# Mutations in a minibinder against a helix-turn-helix regulator

The target is a helix-turn-helix transcriptional regulator from Bacteroidota, and the sequence used here may represent a single domain. The binder is a helical miniprotein of 93 residues.

Target sequence: MENKIKESSTNQANRRILSDRCKVNDTLSLVGKRWLMTILYEISLGNNQFSTLNKSIPEISEHVLATRINNLVEHNLIEKKERLNTIPLQIIYVATAKGKQLLSLVDSLRKWDAFWNS

Starting binder: MSKEEEIKKEYLLMLKFAAKVIEELKKRGLSEETAEKVRKSLYDGIDFNYEKGNKPKIPKADVEDIMDDLNFEDAEIFEEIFKKLNKIYKKLQ

The site on the target includes Glu62, His63, Val64, Ala66 and Arg68, which are helical, and the loop residues Arg34, Trp35, Glu59, Ile60 and Ser61. The binder faces it with helix 2, helix 3 and the loop between them.

All structures described here, and all gains, losses and unchanged outcomes, are estimates from computation rather than measurements. Each mutant is made from the best design so far, called the reference, and is compared with it.

## F48N/A61W

In the starting binder, Phe48 of helix 2 lies against target Glu62, His63 and Ala66, while Ala61 of helix 3 meets target Ile60 and Ser61. The first becomes asparagine and the second tryptophan.

The mutant is predicted to bind far worse and is set aside. No reliable bound arrangement emerges. Losing the aromatic surface or crowding the alanine's space could each be responsible.

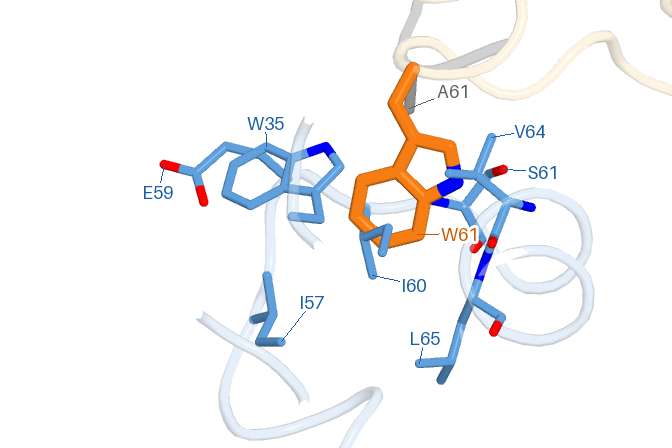
A61W overlaid on the reference pose, with the old side chain gray, the new one orange and target residues, including Trp35, Ile60 and Ser61, blue. Dashes in these pictures mark polar contacts in a single prediction; the text counts only contacts that most of the models share.

## G45D/A61V

Binder Gly45, in helix 2, only grazes target His63. It changes to aspartate, while binder Ala61, beside target Ile60 and Ser61, changes to valine.

Computed binding goes down sharply, so the starting design remains the reference. The mutant cannot be placed on the target with confidence. A poorly accommodated charge at 45 or a branched side chain in tight quarters at 61 might explain this.

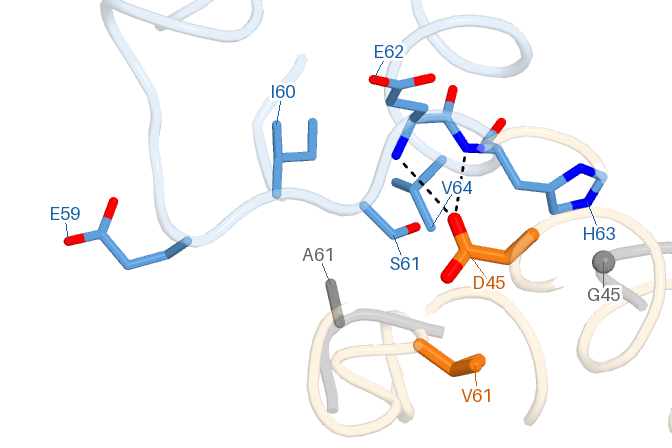
G45D and A61V with the target segment from Glu59 to Val64.

## A35V/N49Y

Neither Ala35 nor Asn49, both in binder helix 2, keeps a steady contact with the target. They become valine and tyrosine, respectively.

The calculation strongly favors this mutant, and both mutations pass into the new reference. Tyr49 rests against target His63 and hydrogen-bonds to the backbone of Glu62 and His63. Elsewhere, binder Asp69 gains a salt bridge to target Lys33. Val35 makes no lasting contact, so the tyrosine, with its long reach and polar tip, is the likelier cause, although this pair does not separate the two.

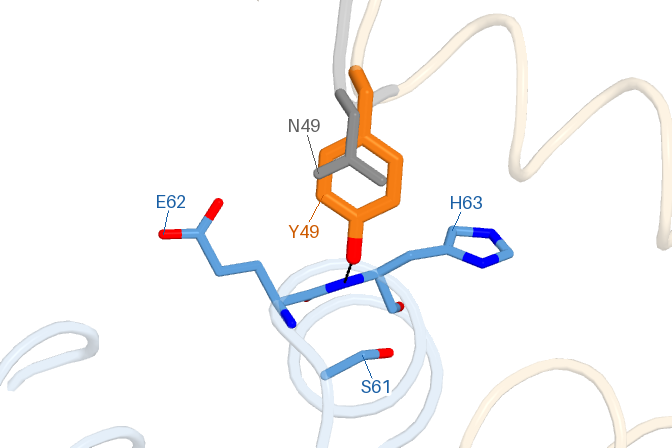
N49Y beside target Ser61, Glu62 and His63.

## I22V

Ile22 lies in binder helix 1 and has no persistent partner on the target. Valine shortens it by one carbon.

The mutation is predicted to be tolerated, without a clear gain, and Ile22 is retained. Valine likewise stays off the target, and so conservative a change probably disturbs the fold little.

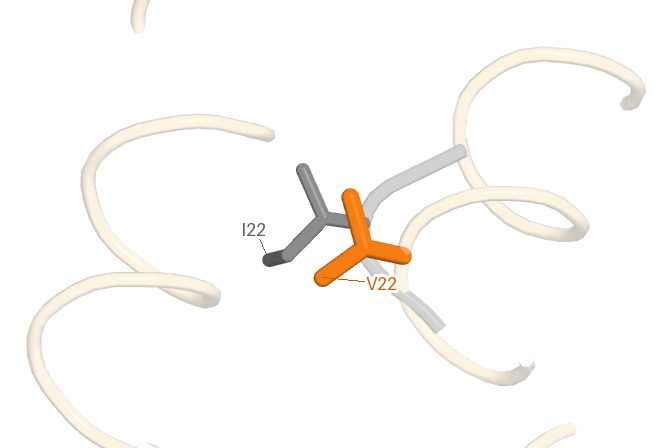
I22V, with no target residue near enough to be drawn.

## F48V/Y49M

Binder Phe48 covers target Glu62, His63 and Ala66, and its neighbor Tyr49 engages target His63 and the adjoining backbone. Valine and methionine take their respective places.

This pair is predicted to be severely damaging and is not kept. There is no dependable model of the complex to inspect. Both replacements are hydrophobic, which suggests that hydrophobicity alone cannot substitute for the two rings.

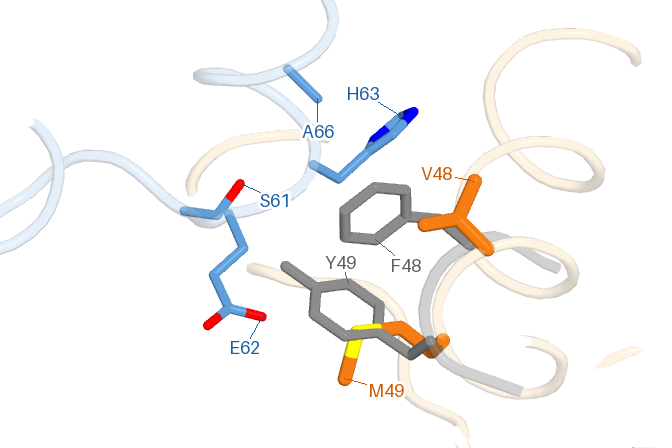
F48V/Y49M overlaid on the reference pose near target Glu62, His63 and Ala66.

## D44Q/F48R

Asp44 of binder helix 2, which brushes target His63, becomes glutamine. Binder Phe48, on target Glu62, His63 and Ala66, becomes arginine.

The calculation strongly disfavors the mutant, and the reference stands. The binding geometry is again uncertain. Arginine could in principle pair with target Glu62, but its flexible, charged chain is probably a poor replacement for a phenyl ring. A contribution from Gln44 cannot be excluded.

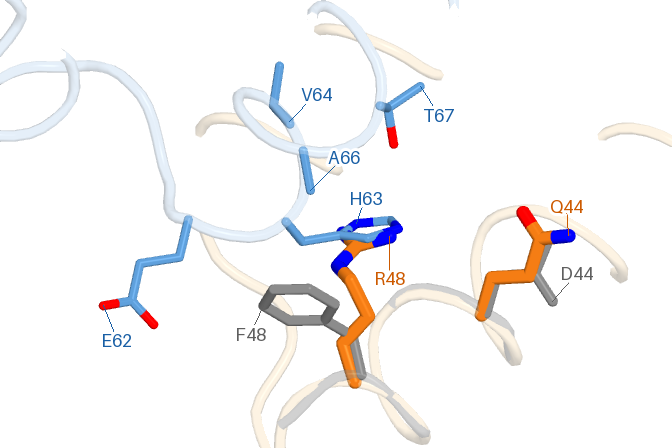
D44Q/F48R overlaid on the reference pose near target Glu62, His63, Ala66 and Thr67.

## Y49N/D68E

Binder Tyr49, which holds target His63 and the nearby backbone, reverts to asparagine. Asp68 of binder helix 3, salt-bridged to target Arg34, lengthens to glutamate.

Computed binding goes down steeply, and neither mutation is adopted. Asn49 has no stable contact, while Glu68 merely skims target Lys33, Arg34 and Arg68. Both losses plausibly contribute. Note that conserving a charge does not necessarily conserve a salt bridge.

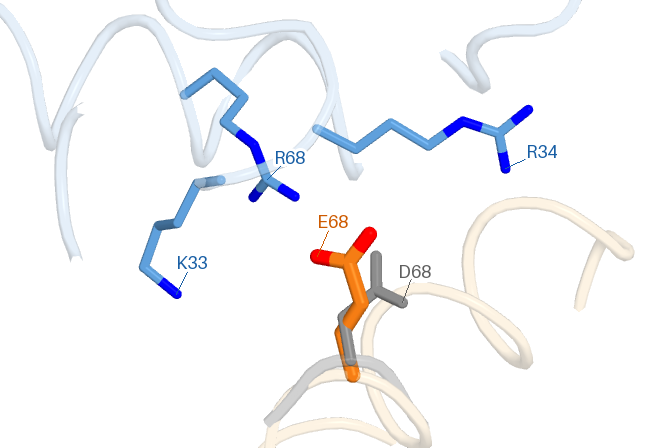
D68E with target Lys33, Arg34 and Arg68.

## K52N

Lys52 of binder helix 2 forms a salt bridge with target Glu62 in the starting design but hardly touches it in the present reference. Here it becomes asparagine.

Predicted binding is essentially unchanged, and lysine stays. Asn52 has no steady target contact, but there was apparently little to lose.

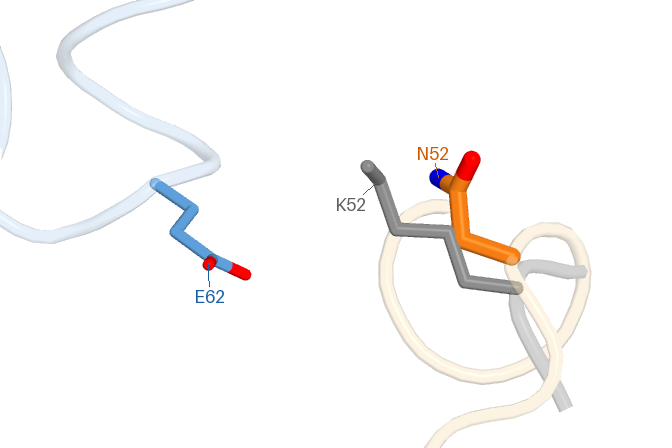
K52N and target Glu62.

## G45I

Binder Gly45 has no side chain and makes only glancing contact with target His63. Isoleucine puts a branched hydrocarbon at this position.

The mutation is predicted to boost binding and joins the reference. Ile45 packs against target His63. The interface also adjusts: binder Tyr49 gains packing with target Glu62, and binder Asp62 with target Val64, while binder Ala61, Asp65 and Asp69 lose their respective contacts with target Ser61, Val64 and Lys33. Fuller coverage of the histidine is a likely benefit, and replacing glycine may also steady the helix.

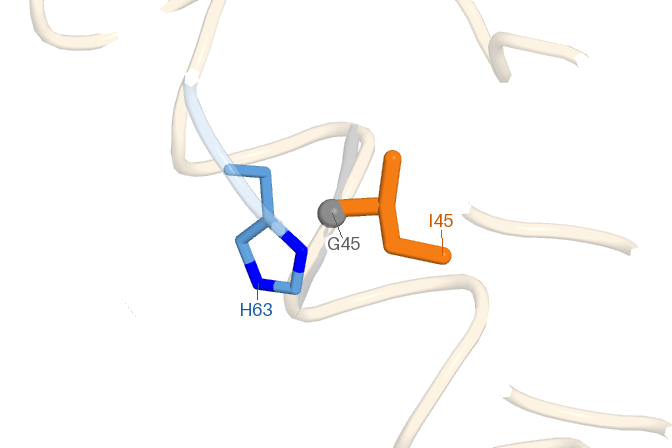
G45I beside target His63, with the earlier binder overlaid on the mutant's pose.

## I45R

Binder Ile45, now resting on target His63, is exchanged for the longer, positively charged arginine.

The mutant is predicted to bind worse, so isoleucine remains. Arg45 still lies against His63, and binder Asp65 regains target Val64. However, binder Tyr49 loses its hold on target Glu62, and binder Asp62 loses its hydrogen bond to target His63. Arginine may reach the histidine in a way that unsettles its other partners.

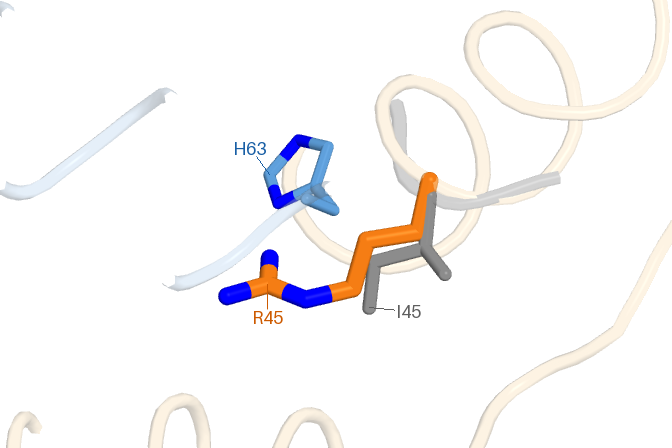
I45R next to target His63.

## P59A

Pro59, in the binder loop between helices 2 and 3, sits against target Ser61. It is replaced by alanine.

The calculation shows no clear preference, and proline is kept. Ala59 scarcely reaches Ser61, and binder Asp65 picks up target Val64. Binder Tyr49 loses its backbone hydrogen bonds and its packing with target His63. These losses do not explain the neutral result, a caution against relying on any single modelled contact.

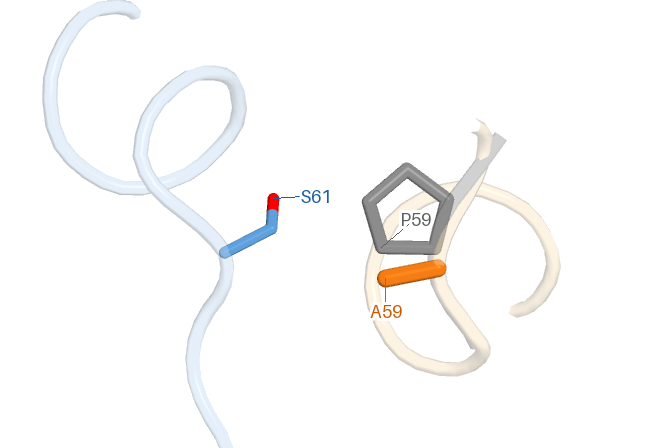
P59A alongside target Ser61.

## A61F/E64W

In the current reference, binder Ala61 nestles against target Trp35 and Ile60, and Glu64, also in binder helix 3, lightly touches target Arg34 and Trp35. They become phenylalanine and tryptophan.

Together the mutations are predicted to diminish binding greatly, and they are dropped. Phe61 contacts target Trp35 and Glu59 but no longer Ile60, Trp64 leans on target Arg34, and binder Tyr49 loses its packing with target Glu62. The added bulk may keep helix 3 from seating closely.

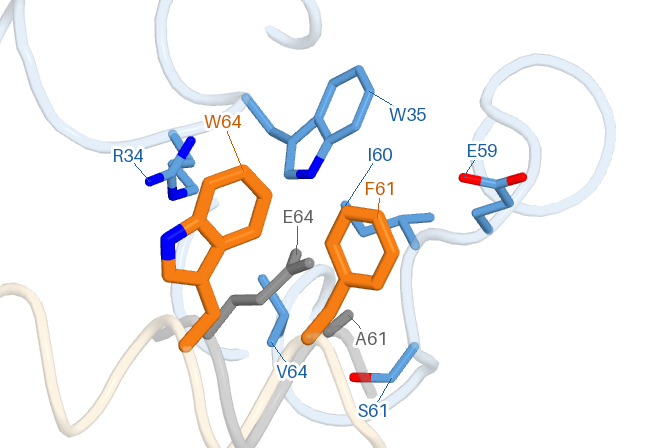
A61F/E64W among target Arg34, Trp35, Glu59 and Ile60.

## Y49T

Binder Tyr49 lies against target Glu62 and His63 and hydrogen-bonds to their backbone. In this mutant it alone changes, to threonine.

The calculation disfavors the mutation, leaving the reference as it is. Thr49 makes no sustained contact with the target. It has a hydroxyl group but is presumably too short to deliver it, and it has no ring for packing. This single mutation shows that the tyrosine contributes to predicted binding in its own right.

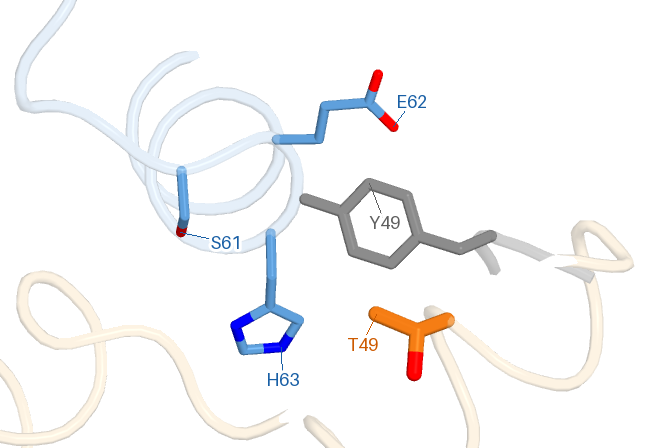
Y49T with target Ser61, Glu62 and His63.

## D44N/D62E

Binder Asp44, at the fringe of target His63, becomes asparagine. Asp62 of binder helix 3, which hydrogen-bonds to target Ser61 and His63 and packs against His63 and Val64, becomes glutamate.

The mutant is predicted to bind much worse and is discarded. Asn44 remains peripheral. The new glutamate keeps the aspartate's contacts, adding packing with target Ser61 and a hydrogen bond to the backbone of target Val64. Meanwhile, binder Ile45 and Tyr49 lose their packing with target His63 and Glu62, respectively. The longer acid may displace helix 2, although the charge lost at 44 could also matter.

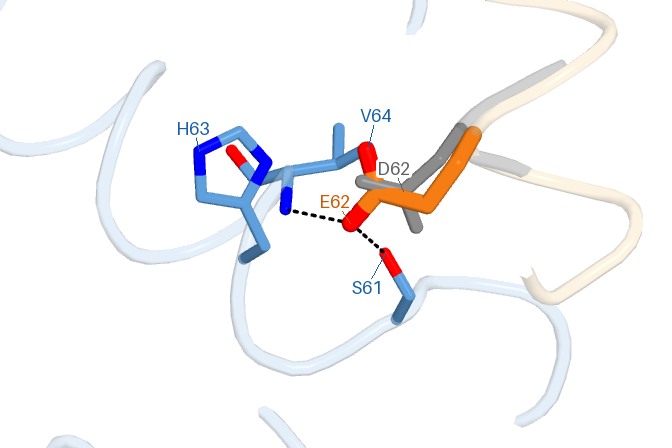
D62E facing target Ser61, His63 and Val64.

## I45V/Y49V

Valine replaces both binder Ile45, which contacts target His63, and binder Tyr49, which contacts target Glu62 and His63.

Computed binding goes down, and the reference is retained. Val45 still meets His63, but Val49 has no steady partner. Binder Lys52 recovers its salt bridge with target Glu62, evidently without making up the difference. By analogy with Y49T, the missing tyrosine is the probable cause.

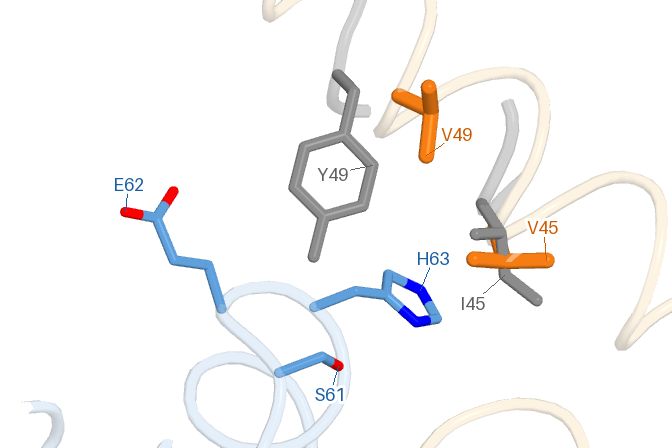
I45V/Y49V near target Ser61, Glu62 and His63.

## E64A

Binder Glu64, in marginal contact with target Arg34 and Trp35, is trimmed to alanine.

The change is predicted to be tolerated but offers no clear advantage, so it is not carried forward. Ala64 packs against target Arg34, and binder Ala61 regains target Ser61. The carboxylate seems dispensable, perhaps because binder Asp68 already pairs with that arginine.

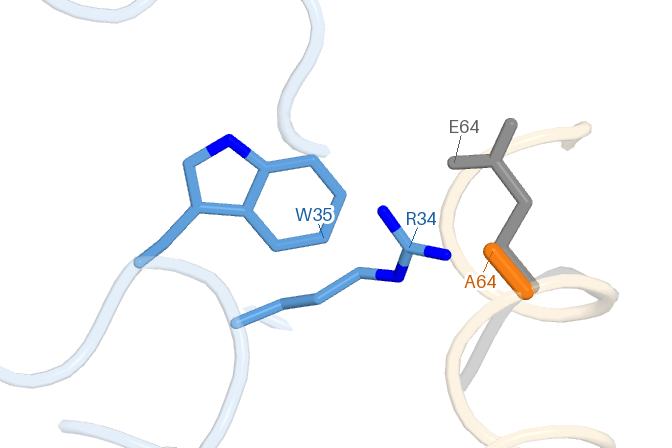
E64A beside target Arg34 and Trp35.

## F48N

Binder Phe48 spans target Glu62, His63 and Ala66. It becomes asparagine, this time with no accompanying mutation.

The mutation is predicted to be highly damaging, and phenylalanine stays. No trustworthy bound structure is obtained. Together with the valine and arginine double mutants, this suggests that the ring anchors the interface. It also means that the loss in F48N/A61W need not have come from the tryptophan.

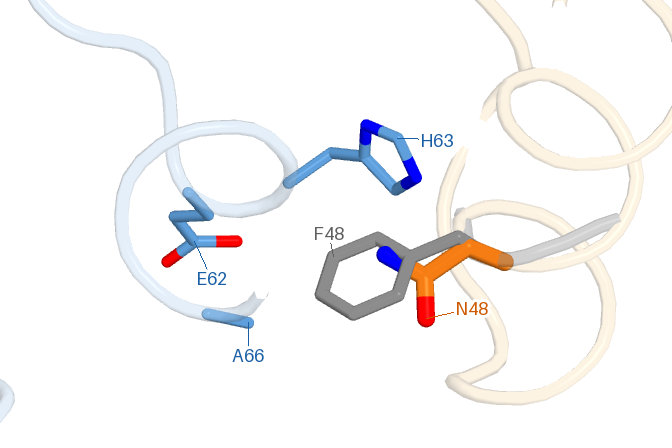
F48N overlaid on the reference pose with target Glu62, His63 and Ala66.

## A35V/G45I/N49Y and what the target prefers

The best design of the series carries A35V/G45I/N49Y. It is predicted to bind far better than the starting design, and its interface is modelled with confidence.

Final binder: MSKEEEIKKEYLLMLKFAAKVIEELKKRGLSEETVEKVRKSLYDIIDFYYEKGNKPKIPKADVEDIMDDLNFEDAEIFEEIFKKLNKIYKKLQ

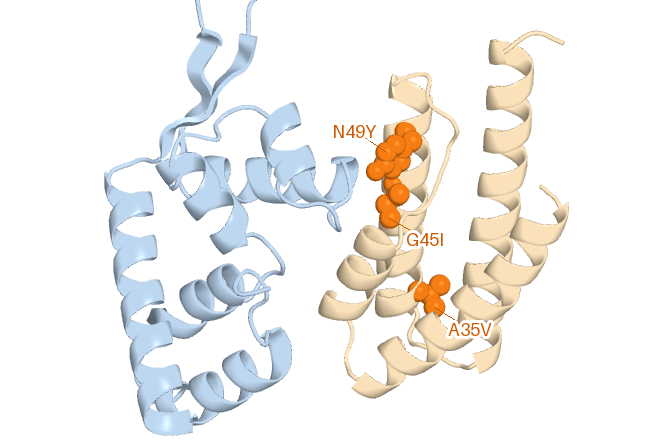
The final complex, with the target pale blue, the binder pale orange and the side chains changed by A35V/G45I/N49Y as orange spheres.

The predictions favor a binder that surrounds target His63. On binder helix 2, this calls for phenylalanine at 48, a tyrosine at 49 that reaches the target backbone, and an aliphatic side chain such as isoleucine at 45. On binder helix 3, the favored arrangement has Asp62 hydrogen-bonding to target Ser61 and His63, a small Ala61 against target Trp35 and Ile60, and Asp65 and Asp68 pairing with target Arg68 and Arg34, respectively. Binder positions 22, 52, 59 and 64 tolerate the smaller residues tried.

The calculations argue against removing either aromatic ring or placing arginine at binder position 45. Enlarging binder Ala61 and lengthening binder Asp62 or Asp68 also appear unfavorable, although that evidence comes only from double mutants.